User: How can a nanobody grip a surface where greasy side chains lie among charged ones, so that covering the first risks burying the second without partners? The target is a DUF503 domain-containing protein from Bacillota.

Target: MVVGVCRLQLRLPETFSLKDKRRIIKSLQDKIKARFNLSVAEVAFQEEKDLSELALAAVGTARDPVHRMFMKSLELVENDGRGEVLGVEVEWR

Starting nanobody: QVQLVESGGGLVQPGGSLRLSCAASGSILRVLSMGWYRQAPGKQRELVAHITSLGVTNYADSVKGRFTISRDNAKNTVYLQMNSLKPEDTAVYYCNEKTYDTDPSYDTYNILYDSWGQGTQVTVSS

Backbone model:
């Protein structure tokens, strides 16, 4: 059994309001959950208009299937185009 | 090692145009995106333009409508067409490539990597 956690750090344009950021972050979470069996939450920078950290998590029997979901989620977020990915951390338990 | 080689900088009058090129070689990780950043003296490095692996583009507000990012996948090269140049566009322009490690066998803390070129000077002056 493995448990995977992926943390995505994002920057949004400084011209966005906090309300705009929250709408975009909610949209990204919904897109990820629509495509993948992942738990998704904003875990840091909730009150910052230009930053966010999303955590993705799943349990599996092996790392490879969970890791593929994280990589596809990373690509989904980057190709959305409304934010810049600044960092990606993956941890296994 | 990833190497990024910029070219096309120079001195140009206000209202002029330049085309920057950045050729990438030695990339062994999966490419997430490429972009152009700039840094003027005494200022922080800032994003100018960004293009993803699927061709999605993003621009700084200060350059929208004047600058165009594009890529040639066959040459592993990204371009920045800069039109209607202004004195405030004067800066060193850096090419950036973001890559990520797809190997799940490591207990990895950070899998995203930035590679940077050495920069090319753009000067907009009379």
């Amino acid at each position: 059994m493995v448990v995977g956690v992926c943390r995505l750090q994002l920057r949004l344009p400084e011209t966005f309001s906090l309300k705009d950021k929250r709408r975009i972050i909610k949209s990204l979470q919904d897109k990820i959950k629509a495509r993948f069996n992942l738990s998704v939450a904003e875990v840091a920078f909730q009150e910052e208009k230009d930053l966010s950290e999303l955590a993705l998590a799943a349990v599996g029997t092996a790392r490879d299937p969970v890791h593929r979901m994280f990589m596809k989620s990373l690509e989904l977020v980057e190709n959305d185009g409304r934010g810049e990915v600044l960092g990606v951390e993956v941890e296994w338990r | 090692q990833v190497q990024l080689v910029e070219s096309g900088g120079g001195l140009v009058q206000p209202g002029g145009s330049l085309r920057l090129s950045c050729a990438a070689s030695g990339s062994i990780l999966r490419v997430l995106s490429m972009g152009w950043y700039r840094q003027a003296p005494g200022k922080q490095r800032e994003l100018v333009a960004h293009i993803t692996s699927l061709g999605v583009t993003n621009y700084a507000d200060s350059v929208k409508g004047r600058f165009t990012i594009s890529r040639d996948n066959a040459k592993n090269t990204v371009y920045l067409q800069m039109n209607s140049l202004k004195p405030e566009d004067t800066a060193v322009y850096y090419c950036n490539e973001k890559t990520y490690d797809t190997d799940p066998s490591y207990d990895t803390y950070n899998i995203l990597y930035d590679s940077w070129g050495q920069g090319t000077q753009v000067t907009v002056s009379s």

Model: It must cover the nonpolar groups while replacing the hydrogen bonds that water supplied. Here the site spans a helical face and a neighboring strand. All structures and binding changes discussed are predictions rather than measurements.

Numbering is sequential along each chain, without an antibody scheme. Mutations are always in the nanobody, and each trial is built on and compared with the reference, the best design so far.

User: Will the target be bound less tightly after T102->F/Y106->E/I111->M, all in CDR3?

Model: Yes, much less tightly, by prediction. Originally, T102's backbone hydrogen-bonds to target H67, Y106 grazes the surface, and I111 rests on target M71, V88 and V90. The variant cannot be placed reliably, so no single mutation can be blamed.

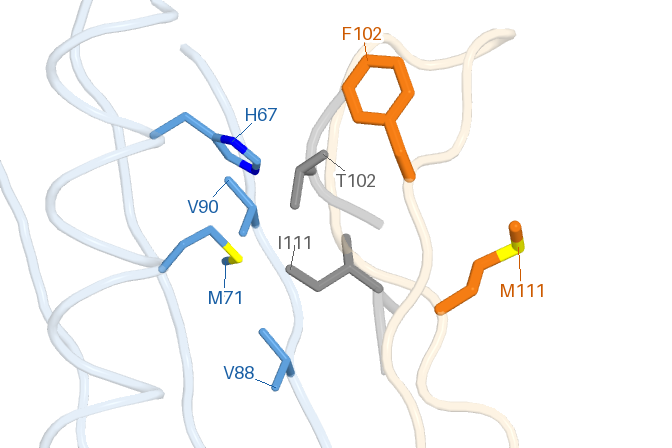
I111->M and T102->F near target H67, M71, V88 and V90, with old side chains gray, new ones orange and target residues blue. The close-ups each come from a single predicted structure, whose polar contacts are dashed; the text counts only contacts that most of the models share.

User: Does K98->Y/Y100->R/I111->L leave binding unchanged?

Model: No, predicted binding goes down sharply, with no dependable binding mode. In the reference's CDR3, K98 forms a salt bridge with target E84, while Y100 covers target M71 and L74 and hydrogen-bonds to E75. Removing a charge and a ring while reshaping I111 may disturb too much.

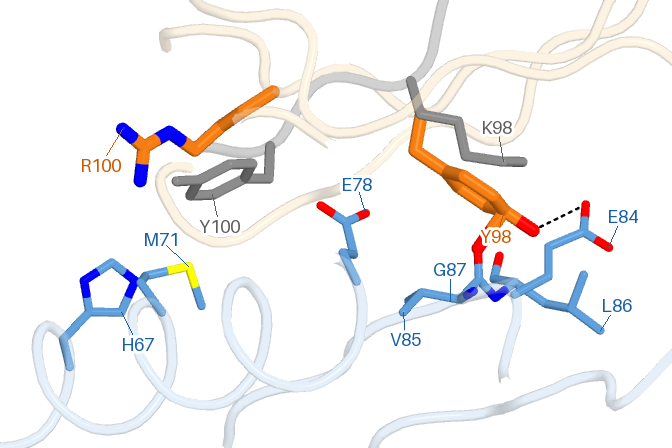
K98->Y and Y100->R near target M71, E78 and E84.

User: For T102->F alone, which way does binding move?

Model: Downward: modelled binding deteriorates. The phenyl ring leans on target H67, but the backbone hydrogen bond to that residue disappears, apparently a poor exchange in this loop.

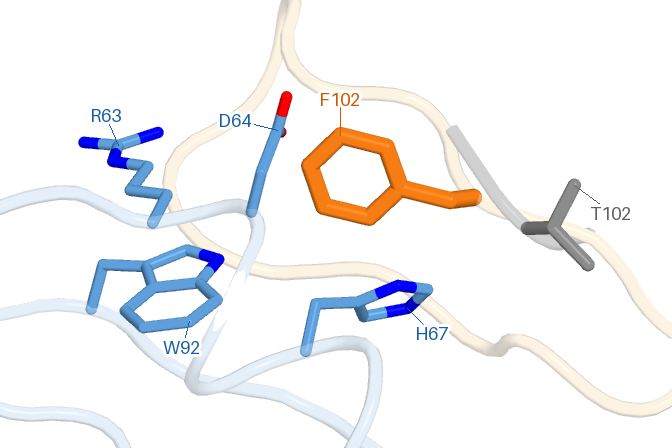
T102->F beside target R63, D64 and H67.

User: Is the target held less tightly after K98->N?

Model: Yes, far less tightly in the prediction, and the complex becomes uncertain. Asparagine is short and neutral, so it cannot reproduce the salt bridge to target E84. This lone mutation suggests that lysine's reach, charge or both matter.

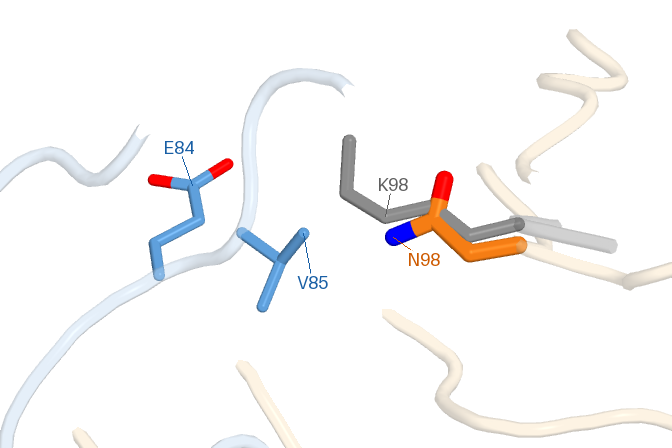
K98->N beside target E84 and V85.

User: Does binding stay the same with Y109->F/I111->L/L112->P?

Model: No, computed binding falls steeply, leaving no trustworthy arrangement. This CDR3 stretch follows the target strand: Y109 brushes it, I111 pairs backbones with target V88, and L112 covers target V85 through V88. Proline lacks an amide hydrogen and could distort that pairing, though its effect is not isolated.

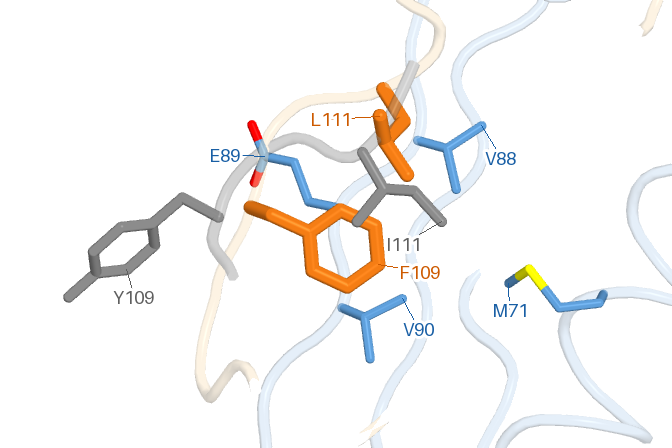
Y109->F and I111->L overlaid on the reference pose, near target M71, V88, E89 and V90.

User: What direction does binding take with P104->I/Y106->E?

Model: Essentially no change is predicted. Isoleucine extends proline's contact with target H67 to R63 and D64. E106 gains a backbone hydrogen bond to target R63, but nanobody positions 104 and 105 lose theirs, so gains and losses may cancel.

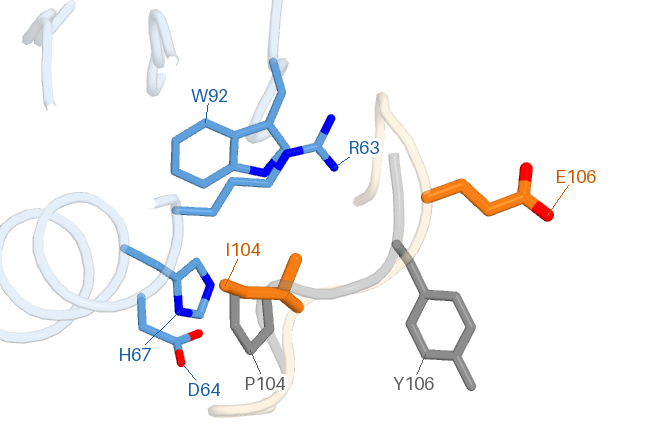
P104->I and Y106->E near target R63, D64, H67 and W92.

User: Will T102->F/T108->S loosen the grip?

Model: Yes, a looser grip is expected. F102 again trades a backbone hydrogen bond for packing against target H67. Serine, like threonine, hardly reaches target V90 and E91, and does not rescue the design.

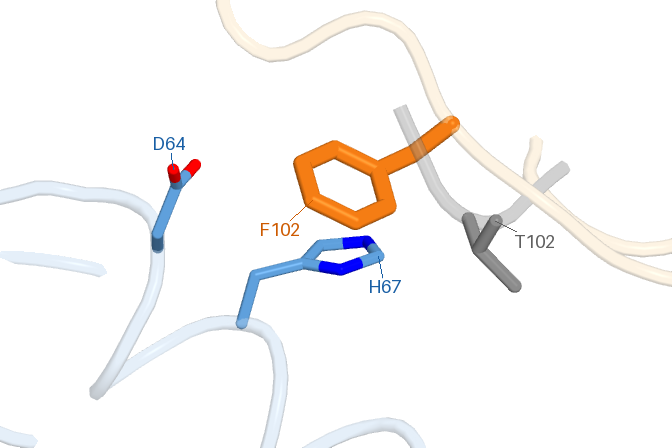
T102->F beside target D64 and H67.

User: Does T108->S by itself leave binding unchanged?

Model: Yes, about unchanged in the model. Serine settles against target E91, which threonine only skimmed. The lost methyl group seems dispensable at this edge.

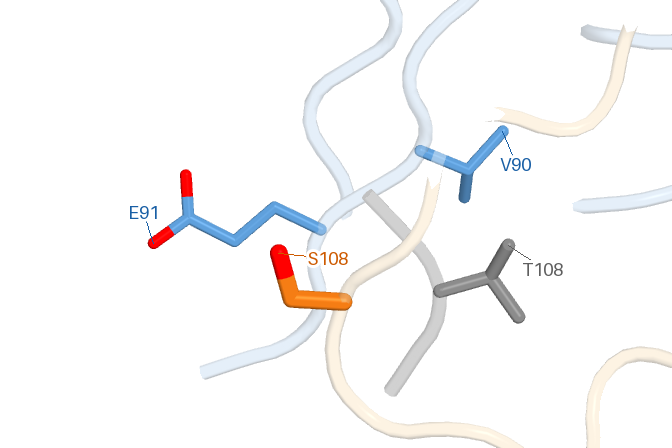
T108->S beside target V90 and E91.

User: For P104->I/I111->M, what is the direction of any change?

Model: Upward: predicted binding improves, and this becomes the reference. I104 packs against target R63, D64 and H67 while keeping its backbone bond to R63. M111 retains the pairing with target V88 and adds contacts with H67, F70 and L74. Nanobody Y109 also settles onto target H67 and W92, although K98 loses its bridge to target E84.

Flexible, unbranched methionine plausibly fits better between helix and strand, but neither mutation is tested alone.

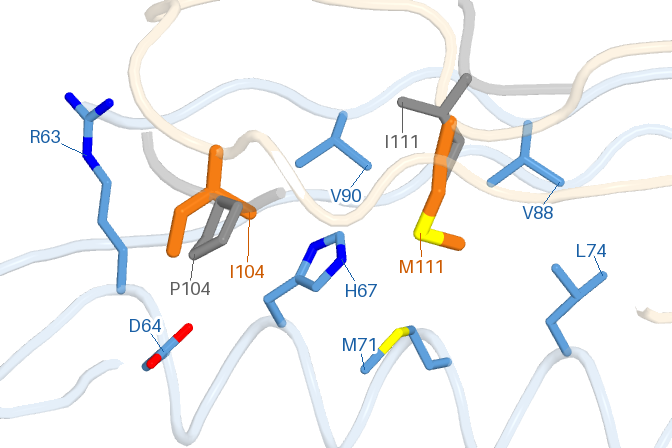
I111->M and P104->I among target R63, D64, H67, M71, L74, V88 and V90.

User: Will the target be bound less tightly after Y109->R/L112->I?

Model: Yes, the computed loss is large. Y109 now hydrogen-bonds to target H67 and W92 and pairs backbones with V90, whereas arginine keeps only glancing contacts. I112 touches more of the target than leucine did, so losing tyrosine is the likelier cause.

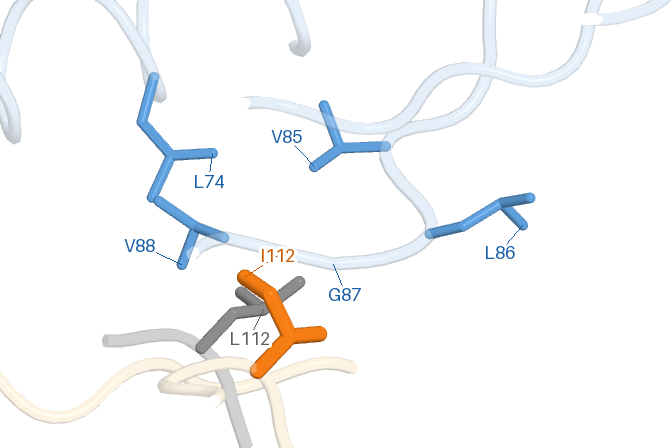
L112->I beside target L74, V85, G87 and V88.

User: Is binding unaffected by L32->E/Y109->Q?

Model: No, it is predicted to drop greatly, with no convincing placement. L32, in CDR1, lies against target L74, E75 and E78, where another carboxylate would probably be repelled. Glutamine also removes the ring that rests on target H67 and W92. Either could be responsible.

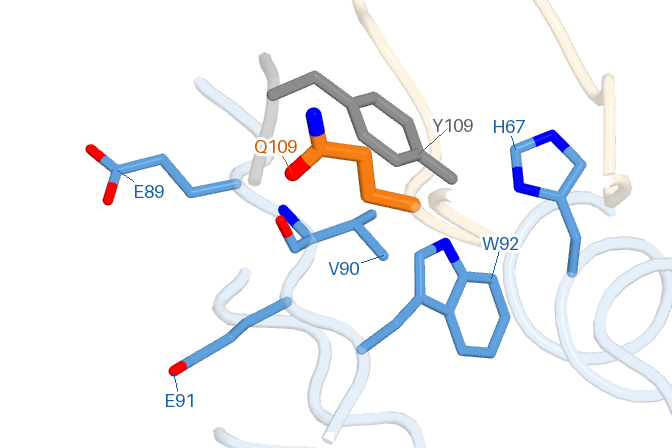
Y109->Q overlaid on the reference pose, near target H67, V90 and W92.

User: Which way does D114->T move binding?

Model: Upward in the prediction, making it the new reference. This CDR3 aspartate only grazed target L86, and threonine has no lasting contact. Elsewhere, nanobody H50 and N58 gain hydrogen bonds to the backbone of target E78 and N79, while nanobody Y37 loses one to target E84. Shedding a negative charge near an acidic surface may help, but local contacts do not explain the gain.

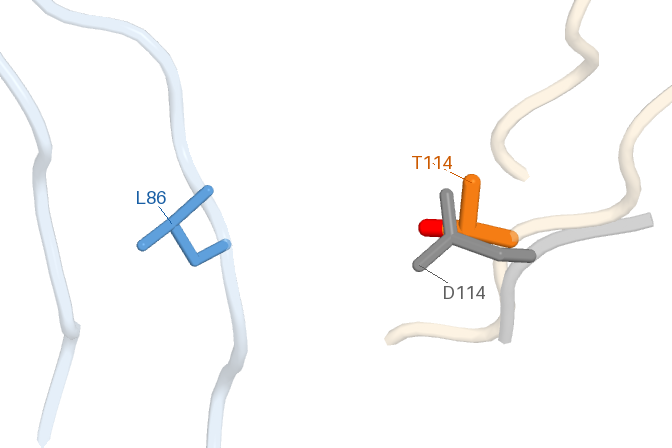
D114->T beside target L86.

User: Does the hold weaken after L32->E/L54->R/Y100->A?

Model: Yes, the modelled hold is far weaker and the pose unreliable. Glutamate again puts negative charge by target E75 and E78, and alanine cannot supply Y100's packing on target M71 or its bond to E75. L54, in CDR2, scarcely met target N79. The effects cannot be separated.

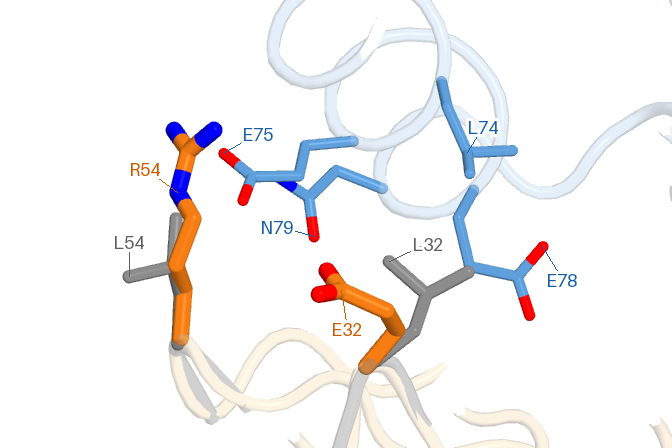
L32->E and L54->R overlaid on the reference pose, near target L74, E75, E78 and N79.

User: Does K98->H/Y109->H leave binding as it is?

Model: No, expected binding goes down heavily. In this reference, K98 bridges to target E78 and bonds to the backbone of V85. Histidine, shorter and mostly neutral, does neither. H109 preserves the pairing with target V90 but loses H67 and W92, suggesting that a smaller ring cannot span them.

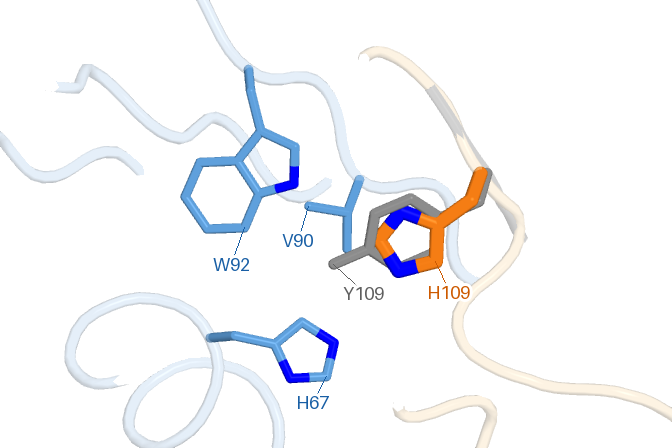
Y109->H beside target H67, V90 and W92.

User: For L32->W/N58->S, indicate the direction of any change.

Model: Downward: predicted binding deteriorates. Tryptophan adds contact with target M71 and a hydrogen bond to E78, but nanobody S33 and H50 lose their bonds to that glutamate. S58, in CDR2, gives up asparagine's hold on target N79 and G81. A larger side chain seemingly cannot make up for the broken polar network.

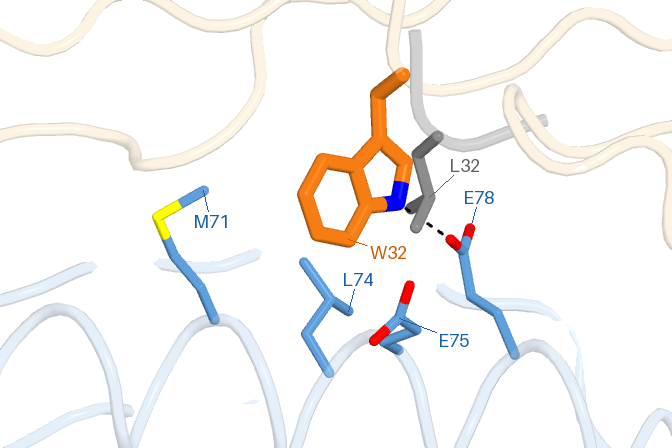
L32->W against target M71, L74, E75 and E78.

User: Will Y106->E alone make binding less tight?

Model: No, it is computed to be about equally tight. Both residues bond to target R63 through their backbone, which probably makes the side chain unimportant. No salt bridge appears.

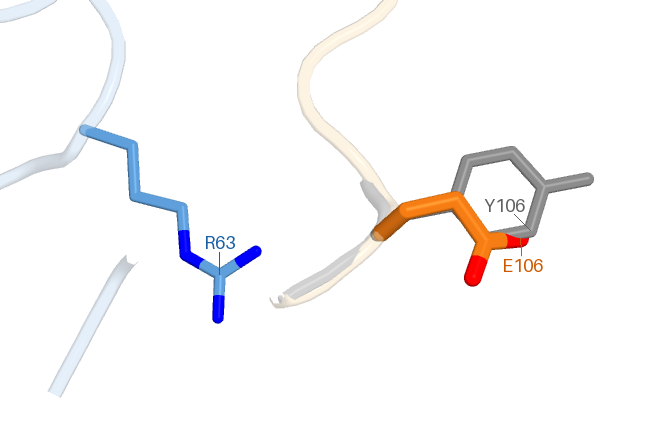
Y106->E beside target R63.

User: Does L54->N/T102->F/T108->S leave binding unchanged?

Model: No, predicted binding goes up, and this becomes the reference. N54 and S108 stay peripheral, while F102 adds target H67 to threonine's contact with M71. Nanobody I104 reaches target W92, and framework R45 bridges to target E84, though close to the like-charged R11.

Phenylalanine hurt earlier, but here T102 already lacks its backbone bond to target H67, so the ring may add packing without that cost. The credit belongs to the combination.

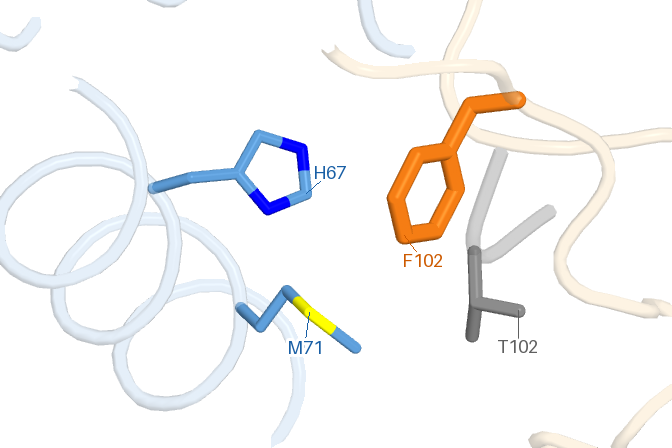
T102->F near target H67 and M71, with the old nanobody overlaid on the new pose.

User: In which direction does S108->Y take binding?

Model: Downward, and by a wide predicted margin. Where serine barely met the strand, tyrosine hydrogen-bonds to target E89 and lies on E91. However, nanobody R45 loses target E84 and I104 loses target W92. The bulky ring may shift the nanobody, costing more than it gains locally.

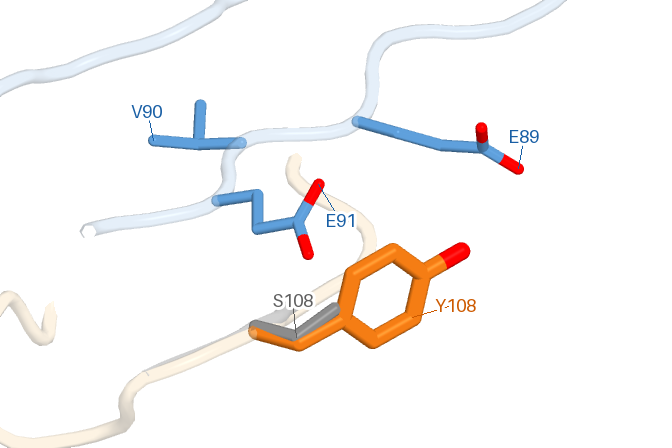
S108->Y beside target E89, V90 and E91.

User: Which design is best overall?

Model: The one carrying L54->N/T102->F/P104->I/T108->S/I111->M/D114->T. It is predicted to bind far better than the starting nanobody, with a confidently modelled interface.

Its sequence: QVQLVESGGGLVQPGGSLRLSCAASGSILRVLSMGWYRQAPGKQRELVAHITSNGVTNYADSVKGRFTISRDNAKNTVYLQMNSLKPEDTAVYYCNEKTYDFDISYDSYNMLYTSWGQGTQVTVSS

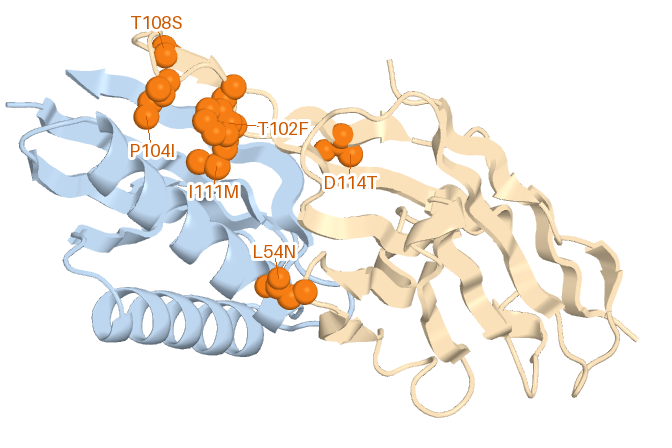
The whole final complex, with the target pale blue, the nanobody pale orange and side chains that differ from the start as orange spheres.

User: What does this target want from a binder?

Model: The predictions favor a CDR3 that pairs backbones with target V88, V90 and W92 while covering the adjacent helix. That means flexible, nonpolar methionine at nanobody position 111, tyrosine at 109 to bond with target H67 and W92, and isoleucine at 104. Phenylalanine suits 102 only in some settings, apparently where it costs no backbone bond. The loop's backbone and D107 hold target R63.

Around target E75, E78 and N79, they favor long, positive lysine at nanobody position 98, tyrosine at 100, leucine at 32, and the hydrogen bonds of S33, H50 and N58. Threonine is preferred to aspartate at 114, while 106 accepts tyrosine or glutamate.

They argue against shortening or neutralizing K98 and against bulk at 108. With less certainty, since these come in combinations, they also disfavor replacing Y109 or Y100, an acid at 32 and proline at 112. Above all, they favor added contact only where the surrounding interface survives it.